User: What are the two sequences?

Expert: The target, Bacteroides gliding motility lipoprotein GldH: MISKLRNSIIITLSTLFLFSCENGSVYHSFKHVNPKGWSKHDTLSFEIGLKETAYRYNIRAQIRNLSSYAYQDLYLCIKSNIPDSTIWQTDTIKFQLINKEGEIIGKGWGDLYELSVPYRENILVKPGKYTIKISHEMKDNYLKGINDVGIKVE

The starting minibinder: MDDEDDYEDEEQEREKEMSQRQTEYEYYFERQKEEIEAYLNEQNKGGGDDDAIEEEKKEYLKEVRRAFFQEHEEDPIR

This is the structural model for those sequences.
Amino acid sequence: MISKLRNSIIITLSTLFLFSCENGSVYHSFKHVNPKGWSKHDTLSFEIGLKETAYRYNIRAQIRNLSSYAYQDLYLCIKSNIPDSTIWQTDTIKFQLINKEGEIIGKGWGDLYELSVPYRENILVKPGKYTIKISHEMKDNYLKGINDVGIKVE
Amino acid sequence: MDDEDDYEDEEQEREKEMSQRQTEYEYYFERQKEEIEAYLNEQNKGGGDDDAIEEEKKEYLKEVRRAFFQEHEEDPIR
């Protein structure tokens, strides 16, 4: 005699990663710039203290732009003395903020769109204080439509 | 005492050198945004799907940006 076979409902194994904090960064900061005109000579300075024994880090550069940004790309000049505090390096980093189809690439909240790109990957850094300096390298003396510039070390 | 007059002329000239492209884009985009918002508000007086209205607005503004970028070259500078 066959009784009704009822697989009871299920354990809803709903959970996945509850990283209520996916904030595994050791440094994460944004600096505000005037979205009505970020001066070409306005250099943002990020002071980063690393206290652990030598460790490998990833560094990301971040931008929050408004829909009023008038170009597709943003070029930044990044100067830093990481990983050797006695040696400064200068790099140009390109962000594609808006594609040719007019789509804003960053993730939006209201009128702000945030994009994050790699700047340094898997670099070995000793404990110490380091500095990252950022300015824009667009033709304009005053660049509109950029609200925040950030650095994340993780 | 009041030597700021000469420096103010230089500062005003620098501000006038702020990119005309940025000013044109800002004016163009805001005008188009106002037009699509007014249009969608009129078309949806009887109530509508807010998500669908917002998506239609986003698609319109995407085309506004695409058209502007087609007319204006970007020149990468360092």

User: Where is the site?

Expert: Mostly on target loops spanning Ser67 to Gln72, Ile98 to Ile104 and Glu137 to Lys144, beside strand residues Asp73, Tyr75 and Tyr113. All structures and outcomes here are computed predictions, not assay measurements. Each variant edits the best design so far and is compared with it.

User: What happens to binding when the binder carries p.Gln22Glu?

Expert: Predicted binding deteriorates, so the edit is dropped. Gln22, in binder helix 2, hydrogen-bonds to target Asp140 and the backbone of Tyr142 and Lys144. Glutamate keeps only the Lys144 bond. It lacks the amide's hydrogen donor, and its negative charge probably repels Asp140.

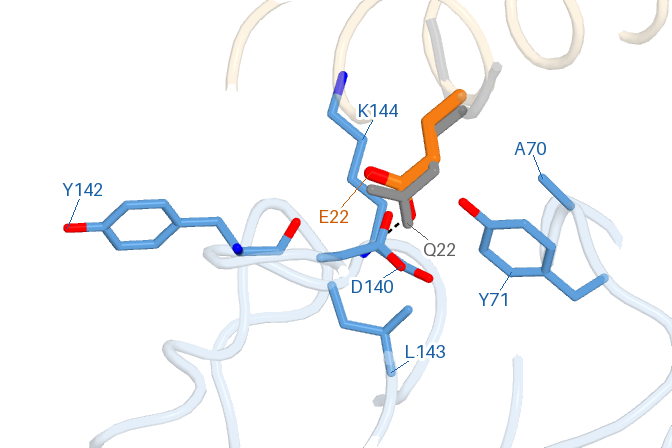
The p.Gln22Glu edit near target Asp140, Tyr142 and Lys144, with the old side chain gray, the new orange and target residues blue. Dashes in these pictures mark polar contacts in a single prediction; the discussion ignores those that don't recur across predictions.

User: Tell me whether p.Ile77Val gains or loses affinity.

Expert: It gains predicted affinity and is carried forward. Ile77, in the binder's tail loop, only grazes the target. Valine rests against target Tyr71 and Met138 and forms a backbone hydrogen bond with Lys139, suggesting the smaller side chain lets the tail settle closer.

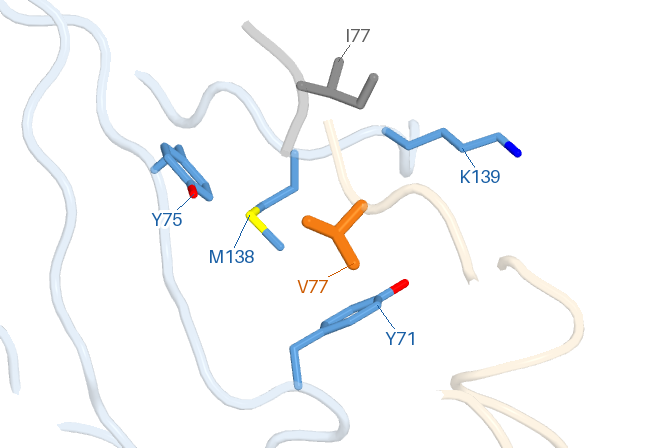
Overlay of p.Ile77Val near target Tyr71, Met138 and Lys139.

User: Should p.Arg21Met with p.Tyr25Thr and p.Glu26Asp be considered a gain-of-binding variant?

Expert: No, predicted binding falls sharply, and it is dropped. These helix 2 positions originally hydrogen-bond to the backbone of target Ala70 and Ser67 and form a salt bridge with Lys144. The variant has no reliable placement, so no single edit can be blamed.

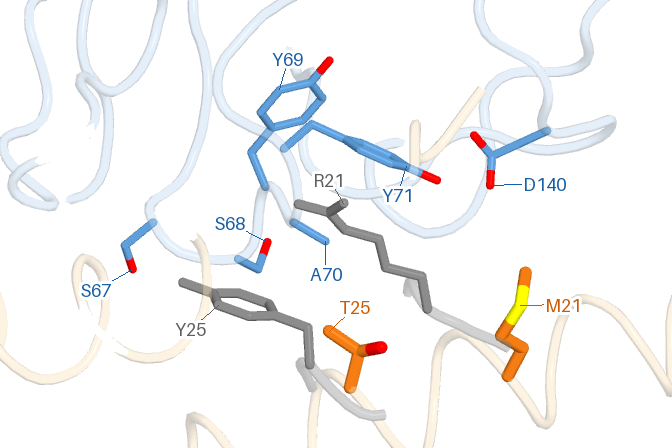
Overlay of p.Tyr25Thr and p.Arg21Met near target Ser67 to Tyr71.

User: Is the variant with p.Arg21Tyr, p.Gln22Pro and p.Phe69Ile a stronger or weaker binder?

Expert: Much weaker in the prediction, so it is discarded. Binder Tyr21 finds no lasting contact, while Pro22 loses glutamine's hydrogen bonds and may distort helix 2. In helix 3, Phe69 lies against target Ala70, Tyr71, Gln72 and Ile98, whereas isoleucine reaches only Gln72.

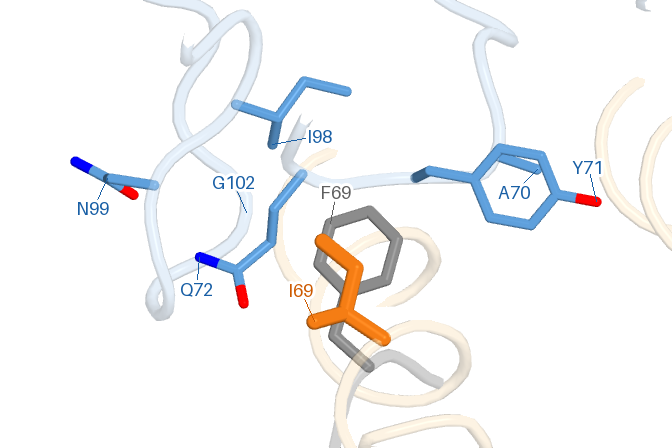
The p.Phe69Ile edit near target Ala70, Tyr71, Gln72 and Ile98.

User: Does binding survive p.Arg21Tyr, p.Tyr25Phe and p.Glu26Leu intact?

Expert: Yes, it is predicted to improve, and these edits are kept. With binder Gln22 and Phe69 present, Tyr21 retains arginine's bond to the target's Ala70 backbone and packs against Ala70 and Tyr71. Phe25 loses the Ser67 bond but still covers target Tyr69 and Ala70, while binder Arg65 picks up Ser67. Leu26 trades the Lys144 salt bridge for packing. Together they suggest this surface suits nonpolar contact.

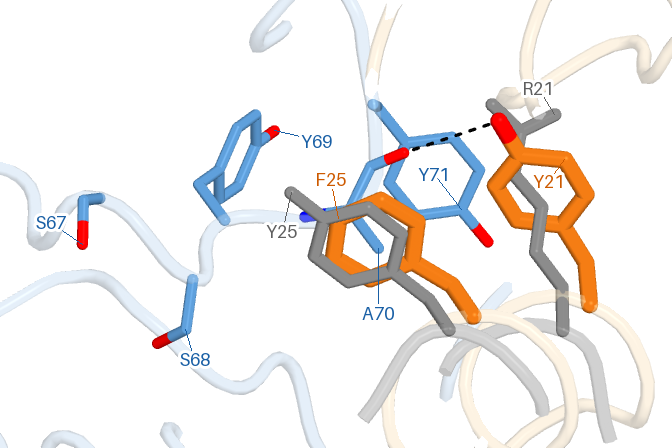
The p.Tyr25Phe and p.Arg21Tyr edits near target Ser67 to Tyr71.

User: What happens with p.Lys58Leu, p.Lys62Met and p.Arg78Val?

Expert: Predicted binding deteriorates greatly, and the edits are dropped. Binder positions 58 and 78 only brush the target, before and after. Met62, in helix 3, loses lysine's contact with target Glu101, and binder Ser19 loses a backbone bond to Asp140. Removing positive charge beside target Glu101 and Glu103 may matter, but the contacts hardly explain so large a loss.

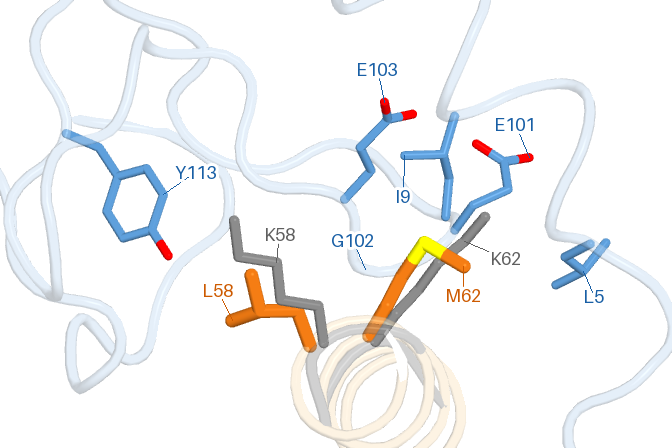
Overlay of p.Lys62Met and p.Lys58Leu near target Glu101, Glu103 and Tyr113.

User: Do p.Lys58His, p.Arg65Lys and p.Arg66Glu together gain or lose affinity?

Expert: They lose much predicted affinity and are discarded. Arg65, in binder helix 3, hydrogen-bonds to the backbone of target Ser67 and Gly102. Lysine may be unable to bridge them, and binder Glu66 could repel target Glu101. With no dependable pose, both explanations remain inferences.

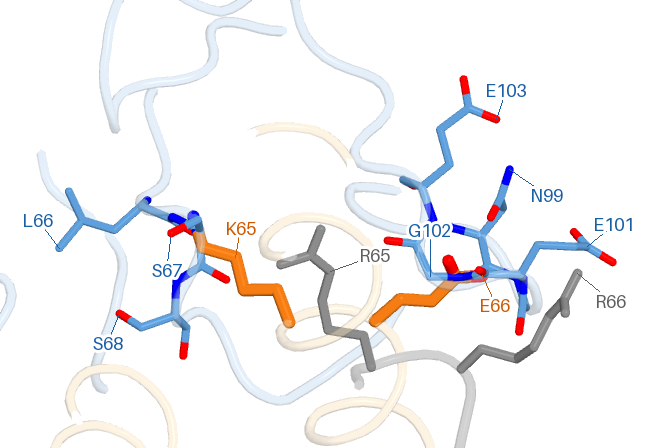
Overlay of p.Arg65Lys and p.Arg66Glu near target Ser67, Glu101 and Gly102.

User: Should p.Arg65Leu count as gaining binding?

Expert: No, it brings a large predicted loss, with no convincing placement, and is dropped. This isolates binder Arg65, which packs against target Ile98 and Ile104 while bonding to Ser67 and Gly102. Leucine is hydrophobic but lacks arginine's reach and hydrogen donors, which probably hold those loops against the binder.

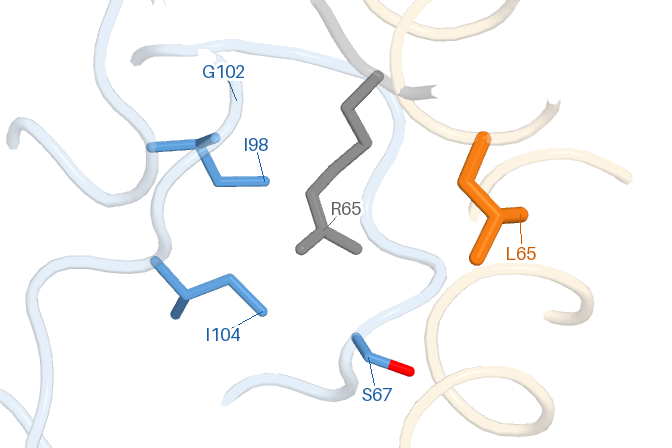
Overlay of p.Arg65Leu near target Ser67, Ile98, Gly102 and Ile104.

User: Is the binder stronger or weaker with p.Arg65Lys, p.Arg66Glu and p.Phe69Ser?

Expert: Far weaker, as modelled, so they are not kept. Besides replacing both helix 3 arginines, this removes the ring lying against target Tyr71, Gln72, Ile98 and Lys100. No trustworthy pose emerges, leaving serine's own effect unknown.

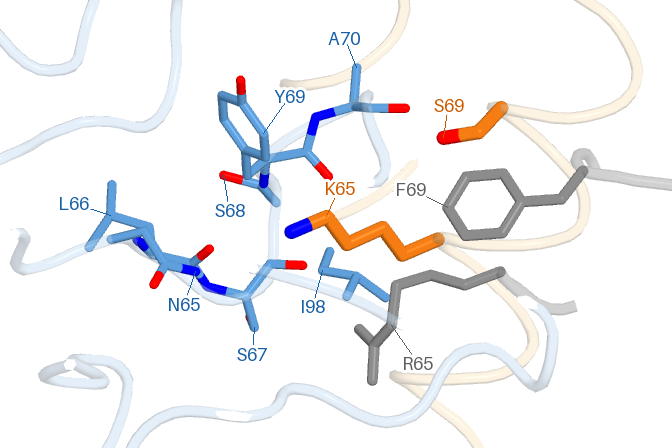
Overlay of p.Phe69Ser and p.Arg65Lys near target Ser67, Ala70 and Ile98.

User: Does binding survive p.Asp75Glu, p.Pro76Ala and p.Val77Lys?

Expert: Yes, predicted binding improves, making this the best design so far. The binder's tail gives up its bonds to target Lys139, and Glu75 only skims target Tyr71. Instead, binder Ala76 and Lys77 pair backbone to backbone with target Gln72 and Asp73, and Arg78 rests on target Tyr75. Replacing proline frees a backbone NH, which may help, though no edit is isolated.

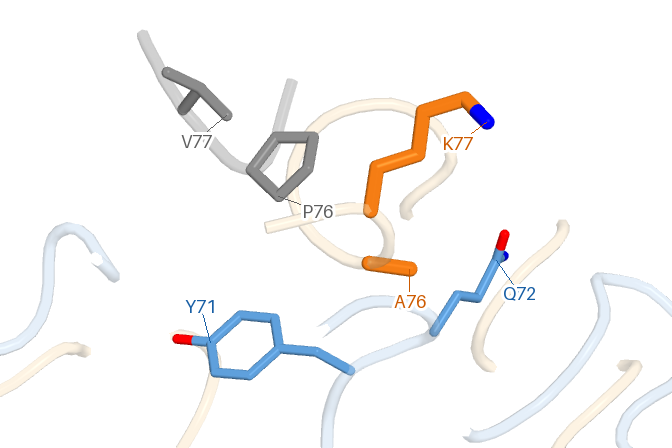
Overlay of p.Pro76Ala and p.Val77Lys near target Tyr71 and Gln72.

User: What happens with p.Glu17Arg, p.Arg66Leu and p.Ala76Glu?

Expert: Binding probably deteriorates, so they are dropped. Helix 1 position 17 loses its faint contact with target Asn141, and Leu66 still touches target Glu101. Binder Glu76 bonds to target Gln72, but without the backbone pairing. Despite new contacts elsewhere, binder Ser19 loses hydrogen bonds to target Tyr71 and Asp140, which may contribute.

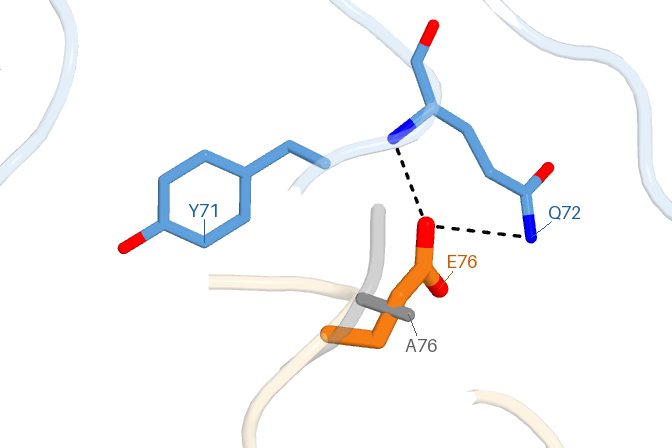
The p.Ala76Glu edit near target Tyr71 and Gln72.

User: Tell me whether p.Gln22Pro, p.Phe69Ile and p.Ala76Leu gain or lose affinity.

Expert: Predicted affinity drops steeply, and they are discarded. Binder Pro22 again loses glutamine's hydrogen bonds, Ile69 keeps only target Gln72, and the tail's pairing with Gln72 and Asp73 disappears. Several anchors loosen together, so their shares are unclear.

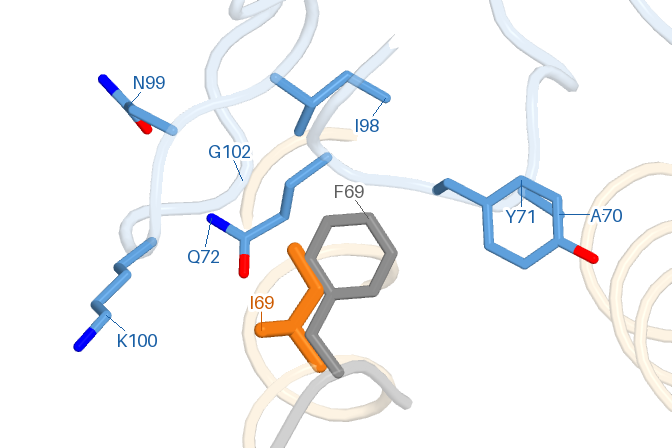
The p.Phe69Ile edit near target Gln72, Ile98, Lys100 and Gly102.

User: Is p.Lys58Ile a gain-of-binding variant?

Expert: No, it is predicted to be neutral and is not kept. Either side chain at this helix 3 position merely grazes target Tyr113, probably too lightly to matter. A new salt bridge from binder Lys33 to target Asp111 brings no evident benefit.

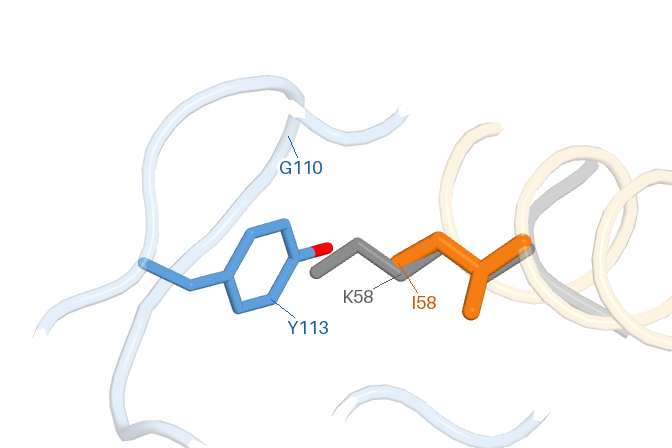
The p.Lys58Ile edit near target Gly110 and Tyr113.

User: Is the variant with p.Glu30Ser, p.Lys62Arg and p.Arg65Ile stronger or weaker?

Expert: It is predicted to be much weaker, lacks a reliable pose, and is dropped. Binder Glu30 scarcely meets target Ser68, and position 62 stays positive. Losing binder Arg65's bonds to target Ser67 and Gly102 is the likeliest cause, as with leucine.

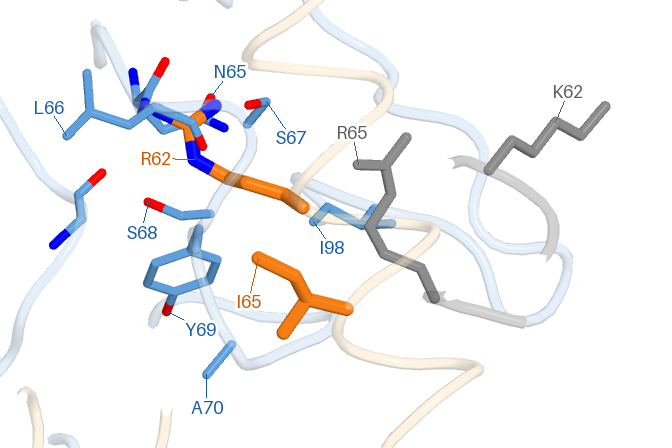
Overlay of p.Arg65Ile and p.Lys62Arg near target Ser67, Ala70 and Ile98.

User: Does binding survive p.Arg66Lys intact?

Expert: Yes, predicted binding is about unchanged, and arginine stays. Lysine keeps the contact with target Glu101 and adds a salt bridge, suggesting either positive side chain serves here.

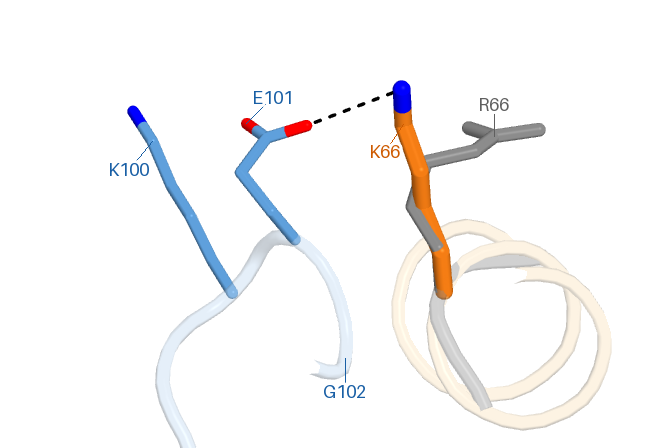
The p.Arg66Lys edit near target Lys100, Glu101 and Gly102.

User: What happens with p.Arg14Phe?

Expert: Binding probably stays level, and the edit is not kept. Although binder Arg14, in helix 1, bonds to target Tyr142 in the starting design, neither side chain now makes a persistent contact.

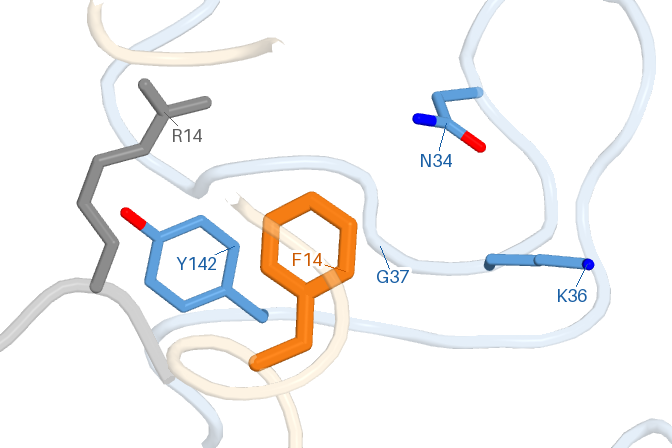
Overlay of p.Arg14Phe near target Gly37 and Tyr142.

User: Do p.Phe25Tyr, p.Phe69Asn and p.Lys77Met gain or lose affinity?

Expert: They bring a large predicted loss and are dropped. Binder Tyr25 trades contact with target Ser68 for a bond to the Tyr69 backbone, and Met77 keeps the pairing with target Asp73. Binder Asn69 loses target Ile98, Lys100 and Gly102, making the missing ring the main suspect.

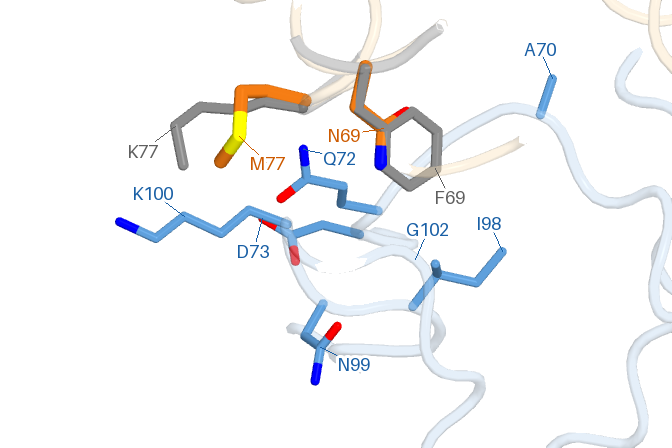
The p.Phe69Asn and p.Lys77Met edits near target Gln72, Asp73 and Ile98.

User: Which design is best overall?

Expert: The one carrying p.Arg21Tyr, p.Tyr25Phe, p.Glu26Leu, p.Asp75Glu, p.Pro76Ala and p.Ile77Lys relative to the start. It is predicted to bind far better, with a confidently modelled interface.

Its sequence is: MDDEDDYEDEEQEREKEMSQYQTEFLYYFERQKEEIEAYLNEQNKGGGDDDAIEEEKKEYLKEVRRAFFQEHEEEAKR

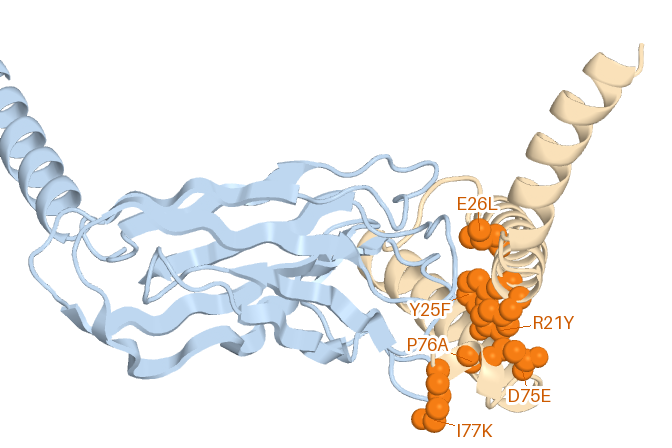
The final complex, with the target pale blue, the binder pale orange and changed side chains as orange spheres.

User: What does this target want from a binder?

Expert: The predictions most clearly favor binder Arg65, bridging the backbone of target Ser67 and Gly102, and Gln22, bonding to target Asp140 and its loop. From combined edits, they also favor a phenylalanine at binder position 69 against target Ile98, aromatic rings at 21 and 25 over target Ala70, leucine at 26 against target Lys144, and a tail whose Ala76 and Lys77 backbone pairs with target Gln72 and Asp73. Positive side chains at binder positions 62 and 66 appear to suit the acidic loop around target Glu101, while 14 and 58 seem tolerant. The predictions argue against glutamate or proline at 22, smaller residues at 69, and replacing Arg65.